Designing a minibinder against a YceI-like protein

The target is a lipid/polyisoprenoid-binding YceI-like domain-containing protein from Pseudoalteromonas.

Target sequence: MLKPLLFSVLGLSAQFAQAWQLDAAHSDVSFTSIKAGSVAENHHFKQLSGTINPAGELDLRLDLSSIESLIPIRNERMQKMLFDVAKFPEAKITANVSQHLKALKPGVQIIRQVPVTLSLHGQVATLNVDLVVNKGAQQLQVTPLRAVLINSRDFGLDSGIEALRKVAGLNTIATAVPVTFNLVFSE

Starting binder, 69 residues: SLEAKYRRYAAGMTENQLRQAYSSAFDELEGYLRKGMEGNPEAREEIRILRILVKVLSERIKEVERAQQ

Folding the sequences together gives this model.
Amino acid sequence: MLKPLLFSVLGLSAQFAQAWQLDAAHSDVSFTSIKAGSVAENHHFKQLSGTINPAGELDLRLDLSSIESLIPIRNERMQKMLFDVAKFPEAKITANVSQHLKALKPGVQIIRQVPVTLSLHGQVATLNVDLVVNKGAQQLQVTPLRAVLINSRDFGLDSGIEALRKVAGLNTIATAVPVTFNLVFSE
Amino acid sequence: SLEAKYRRYAAGMTENQLRQAYSSAFDELEGYLRKGMEGNPEAREEIRILRILVKVLSERIKEVERAQQ
């Protein structure tokens, strides 16, 4: 009597739990800053975390204080003047991908118009993204089919961009921001 | 010190990252100087910081180049 109950309890979570964890060491999220009309520089976040739970709910987080431009003073300016990381320490990306996961087959597939919610700088917006997904035995690799375009105005970031522009003595910093990523999830 | 902080930061960079960081920091510093912004109090501090960073990156690049000889 005790043996059957013990085995059922020990085996149950493994058989019914299908969660994906972000493999941060093999994942990256980057964006492009375009300044002085034509100078493009890529920046990325050094600290990412994320899960897709058994219900197919994605929770992806970017630590905004981990911003990396290769220029320490620029990292500090973006943390303080742009993102205001003391008040808004993370960007959060959520989506329900349960139906997309159920339809996945092994190998490379394009999944179009996936609705995702971005929470950034105290603002929330929904984006529709086209994704390339490569499903392996125990991994998902996810990239955008094309750069995801973020408008800084939608997230209250225009004043921070203007402050950065003034400090750097630039005529322009673009408010349209291309984003790309490579996300690896492991089972 | 700030210089020591920047040396530790640069020690973690590849040669390609060092060259990219140097070029970006140098262009920003040169931009301030060309516009004559030394008199602006906020620009003065930025210029001071960028001079230290440019120096550190330049010295680190030379170290990496010598190590490849």
């Amino acid at each position: 009597m005790l043996k059957p109950l013990l085995f059922s309890v020990l085996g149950l979570s493994a058989q019914f739990a299908q969660a994906w964890q972000l493999d941060a060491a093999h994942s990256d999220v980057s964006f492009t800053s375009i300044k002085a009309g034509s100078v493009a520089e890529n920046h990325h976040f050094k600290q990412l975390s994320g899960t897709i739970n058994p219900a197919g709910e994605l929770d992806l987080r970017l630590d905004l204080s981990s911003i990396e431009s290769l220029i320490p003073i620029r990292n500090e300016r973006m943390q303080k003047m742009l993102f205001d990381v003391a008040k808004f320490p993370e960007a959060k990306i959520t989506a329900n991908v349960s139906q997309h996961l159920k339809a996945l087959k092994p190998g490379v597939q394009i999944i179009r118009q996936v609705p995702v919610t971005l929470s950034l700088h105290g603002q929330v917006a929904t984006l529709n993204v086209d994704l390339v997904v490569n499903k392996g035995a125990q991994q998902l690799q996810v990239t955008p089919l094309r750069a995801v375009l973020i408008n800084s105005r939608d997230f209250g970031l225009d004043s921070g961009i203007e402050a950065l522009r003034k400090v750097a003595g630039l005529n322009t910093i673009a408010t349209a921001v291309p984003v790309t990523f490579n996300l690896v999830f492991s089972e | 010190s700030l210089e020591a902080k920047y040396r530790r930061y640069a020690a973690g960079m590849t040669e390609n990252q060092l060259r990219q960081a140097y070029s970006s920091a140098f262009d920003e510093l040169e931009g301030y100087l060309r516009k004559g912004m030394e008199g602006n109090p906020e620009a003065r501090e930025e210029i001071r910081i960028l001079r230290i960073l440019v120096k550190v990156l330049s010295e680190r690049i030379k170290e990496v180049e010598r190590a490849q000889q």

The site on the target runs from a loop (Glu68, Leu70, Ile71) into a helix (Pro72 to Arg77). It also includes Val167 to Leu170 and the strand residues Lys35 and Glu41. All structures and binding outcomes here come from a prediction model, not from an assay. Each mutant is made from, and compared with, the best design so far, called the parent sequence.

What does Ser58Phe do in the binder's third helix? Prediction: Binding is essentially unchanged. Neither serine nor phenylalanine makes lasting contact with the target, so the added ring apparently has nothing to grip. Ser58 stays.

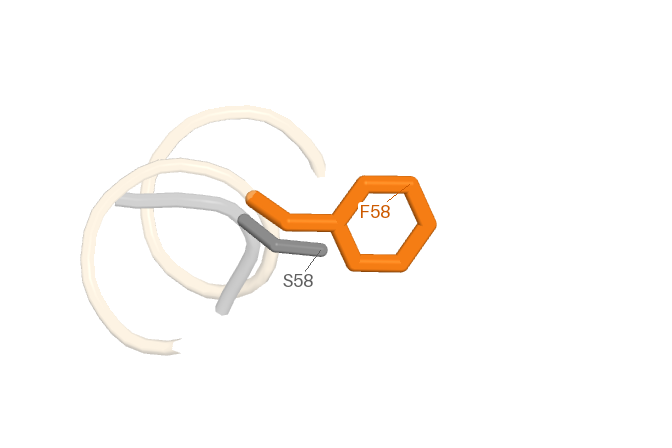
Ser58Phe, with the old side chain gray and the new one orange; target residues, blue in these close-ups, are too distant to appear here. Dashes in these pictures mark polar contacts in a single prediction; only those that persist from model to model count as bonds in the text.

How does Tyr9Leu, in the first helix, fare? Prediction: The mutant is expected to be a weaker binder. Tyrosine hydrogen-bonds to target Glu68 and Asn75 and rests against Pro72. With leucine, the model cannot place the binder reliably. Losing both the ring and its hydroxyl may be the cause, and Tyr9 is retained.

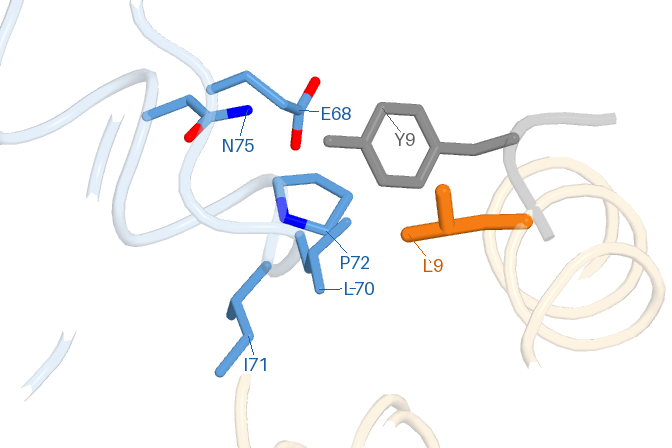
Tyr9Leu with target Glu68, Leu70, Ile71, Pro72 and Asn75.

What happens with Leu53Phe in the third helix? Prediction: This mutant is far more likely to bind, by the model. Leucine contacts target Ile71 and Pro72. Phenylalanine keeps both and reaches Leu70, while binder Ala25 also meets Ile71. The broad ring probably covers this hydrophobic patch more fully, shielding it from water. Phe53 joins the parent sequence.

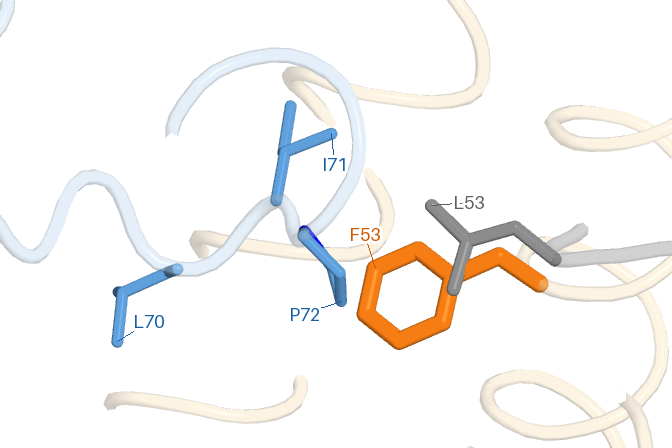
Leu53Phe with target Leu70, Ile71 and Pro72.

What is the effect of Met13Glu, in the loop after the first helix? Prediction: Binding is much weaker. Methionine lies against target Leu70, whereas the mutant has no dependable binding pose. A carboxylate is costly to strip of water, and a leucine offers it nothing in return, which may explain the loss. Met13 stays.

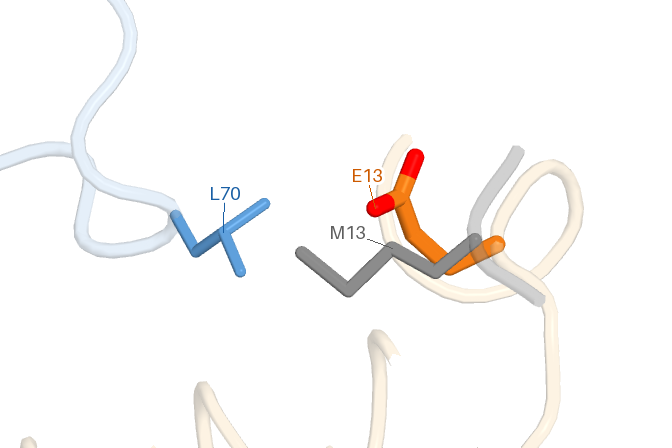
Met13Glu, overlaid on the parent's pose, with target Leu70.

What follows from Glu46Lys in the third helix? Prediction: The mutation is predicted to impair binding. Glutamate forms a salt bridge with target Arg77. Lysine touches Ile73 and Val167, and binder Tyr32 gains a hydrogen bond to Arg77, but two positive charges now sit close together. Their repulsion plausibly outweighs the new contacts, and the mutant is dropped.

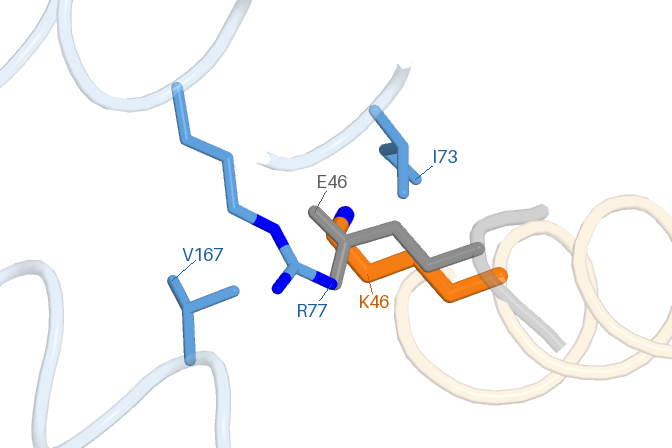
Glu46Lys with target Ile73, Arg77 and Val167.

What about Glu46Ala at the same position? Prediction: Binding is stronger. The salt bridge is again lost, and alanine only grazes target Ile73 and Arg77. Binder Tyr32 hydrogen-bonds to Arg77 here too, and binder Glu42 settles against Val167. A small neutral residue may let its neighbours fit better without lysine's repulsion. Ala46 is carried forward.

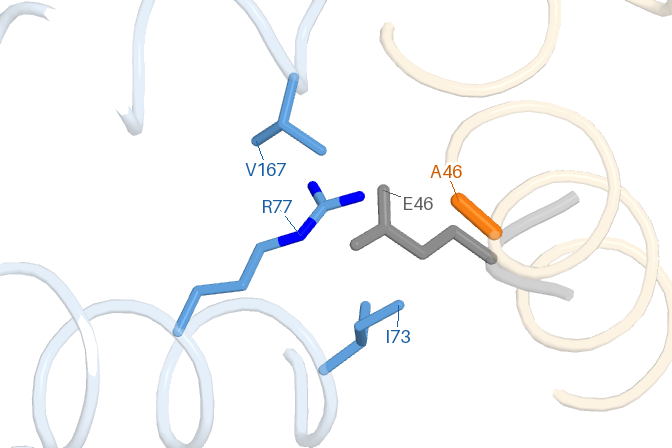
Glu46Ala with target Ile73, Arg77 and Val167.

How does the third helix respond to Ile49Trp? Prediction: The mutant is less likely to bind, by the model. Isoleucine contacts target Ile73, and tryptophan adds Glu76. Binder Glu42 gains a backbone hydrogen bond with target Arg77, while binder Glu28 loses its salt bridge to that arginine. The bulky ring may disturb the surrounding fit, so Ile49 remains.

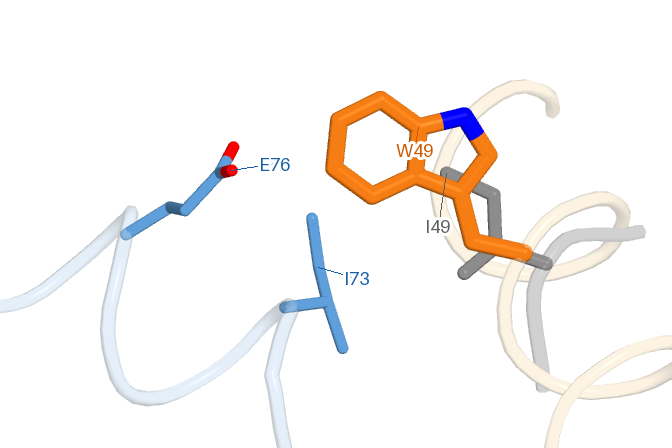
Ile49Trp with target Ile73 and Glu76.

What does Tyr9Phe do in the first helix? Prediction: Binding stays about level. The ring still lies against target Leu70 and Pro72, but the hydrogen bonds to Glu68 and Asn75 disappear, as does packing on Glu68. Binder Phe53 also loses touch with Leu70. Given the leucine result, the ring seems to matter more than the hydroxyl in this parent sequence, which keeps Tyr9.

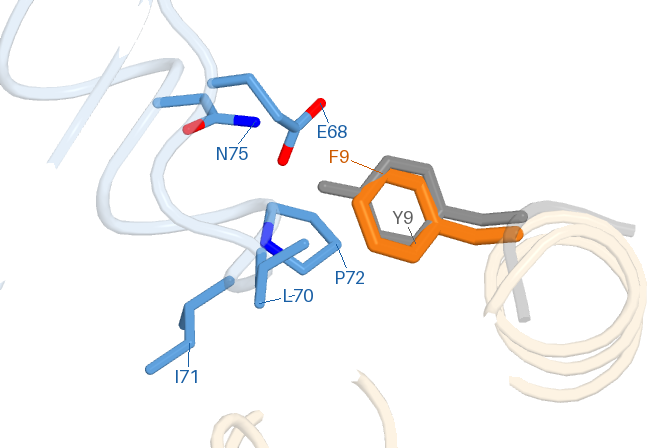
Tyr9Phe with target Glu68, Leu70, Ile71, Pro72 and Asn75.

What comes of Ala21Gln in the second helix? Prediction: The mutant is expected to be a much weaker binder. Alanine's methyl group sits against target Leu70, and with glutamine no reliable complex emerges. There is probably too little room here for a longer, polar side chain. Ala21 is kept.

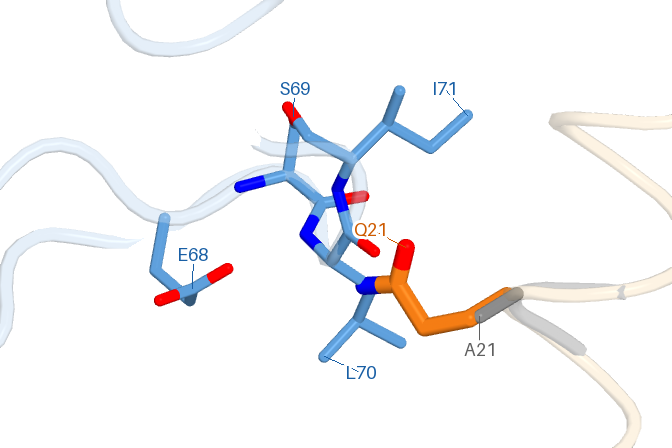
Ala21Gln, overlaid on the parent's pose, with target Glu68, Ser69, Leu70 and Ile71.

How does Lys35Arg in the binder's second helix compare? Prediction: The mutant is about as likely to bind as its parent. Lysine hydrogen-bonds to the backbone of target Gly169. Arginine does too, while also packing against it and bonding to the backbone of Ala168. Either long, positive side chain seems adequate, and the binder keeps lysine.

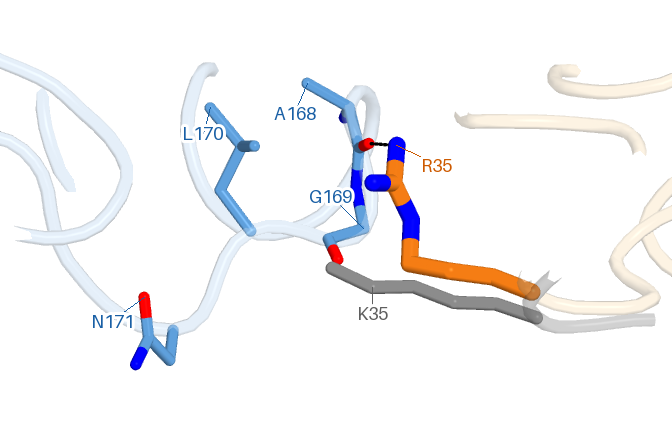
Binder Lys35Arg with target Ala168, Gly169, Leu170 and Asn171.

What does Tyr6Phe change in the first helix? Prediction: Binding is much the same. Both rings rest on target Pro72, suggesting that the hydroxyl contributes little. Tyr6 stays.

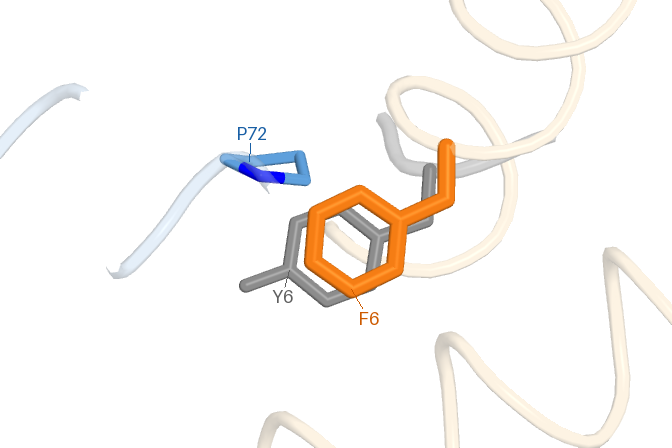
Tyr6Phe with target Pro72.

What happens with Glu28Met in the second helix? Prediction: The mutation is predicted to strengthen binding. Glutamate forms salt bridges with target Arg74 and Arg77, and methionine trades them for contact with Ile71. Salt bridges must repay the cost of taking charges out of water, so extending the hydrophobic contact may be worth more here. Met28 enters the parent sequence.

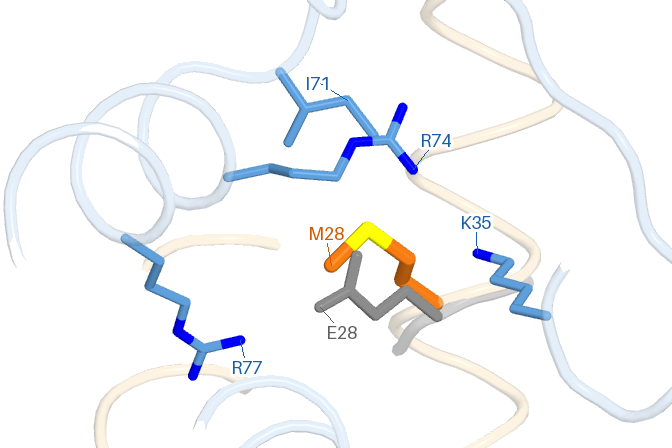
Glu28Met with target Lys35, Ile71, Arg74 and Arg77.

What is the result of Leu50Ala in the third helix? Prediction: The mutant is far less likely to bind, by the model. Leucine only brushes target Ile71 and Ile73, alanine makes no persistent contact, and binder Glu42 loses its contact with Val167. These small changes hardly explain so large an effect. Leu50 may support the binder's own helical packing, and it is retained.

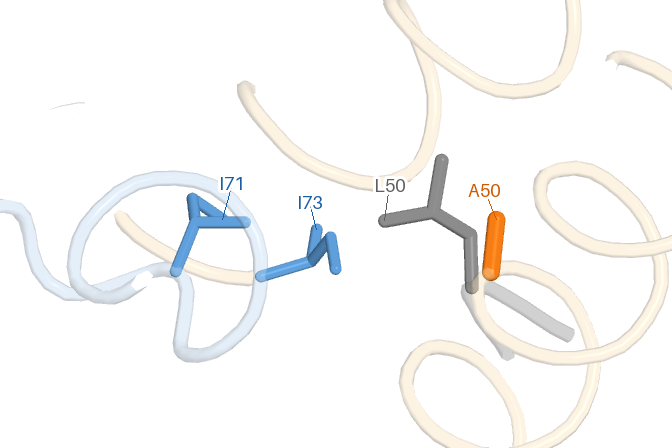
Leu50Ala with target Ile71 and Ile73.

How does Tyr9Phe fare now that the parent sequence carries Met28? Prediction: This time binding is weaker. Phenylalanine preserves the packing against target Glu68, Leu70 and Pro72 but cannot hydrogen-bond to Glu68 and Asn75. Those bonds perhaps count for more once the Glu28 salt bridges are gone, though the contacts do not establish this. Tyr9 stays.

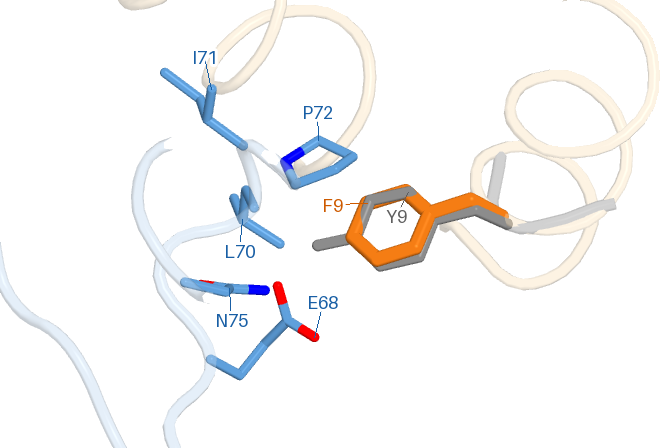
Tyr9Phe in the Met28 parent, with target Glu68, Leu70, Ile71, Pro72 and Asn75.

What does Ser24Asp do in the second helix? Prediction: Binding shows no clear change. Serine hydrogen-bonds to target Glu41 and Arg74. Aspartate forms salt bridges with target Lys35 and Arg74 and touches Ile71, but brings its negative charge near Glu41. Attraction and repulsion may roughly cancel, and Ser24 is kept.

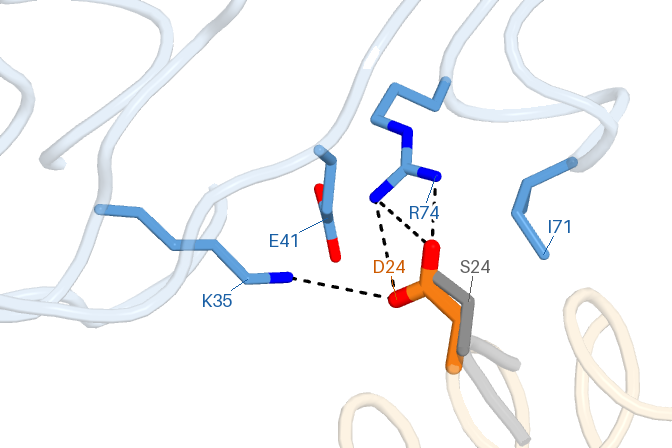
Ser24Asp with target Lys35, Glu41, Ile71 and Arg74.

The best design combines Leu53Phe, Glu46Ala and Glu28Met. It is expected to be a much stronger binder than the starting design, and the model is confident in its interface.

Final sequence: SLEAKYRRYAAGMTENQLRQAYSSAFDMLEGYLRKGMEGNPEAREAIRILRIFVKVLSERIKEVERAQQ

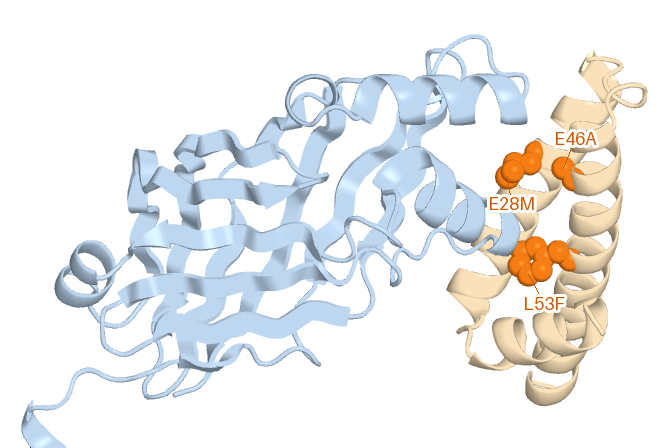
The final complex, with the target pale blue, the binder pale orange and the side chains that differ from the start as orange spheres.

The predictions favor a binder that covers the target's hydrophobic stretch from Leu70 to Ile73. On the binder, that means an aromatic ring at 53, methionine at 13 and 28, a small residue at 21 and isoleucine at 49, with leucine kept at 50. Tyrosine is the safest choice at 9, where it supplies both packing and hydrogen bonds. Near target Arg77, neutral residues at binder positions 28 and 46 are preferred to glutamates, with binder Tyr32 providing a hydrogen bond.

Binder positions 6, 24, 35 and 58 tolerate the substitutions tried, without predicted gain. The model argues against a negative charge at 13 or a long polar side chain at 21, both facing target Leu70. It also disfavors a positive charge at 46, tryptophan's bulk at 49, and trimming the side chains at 9 or 50.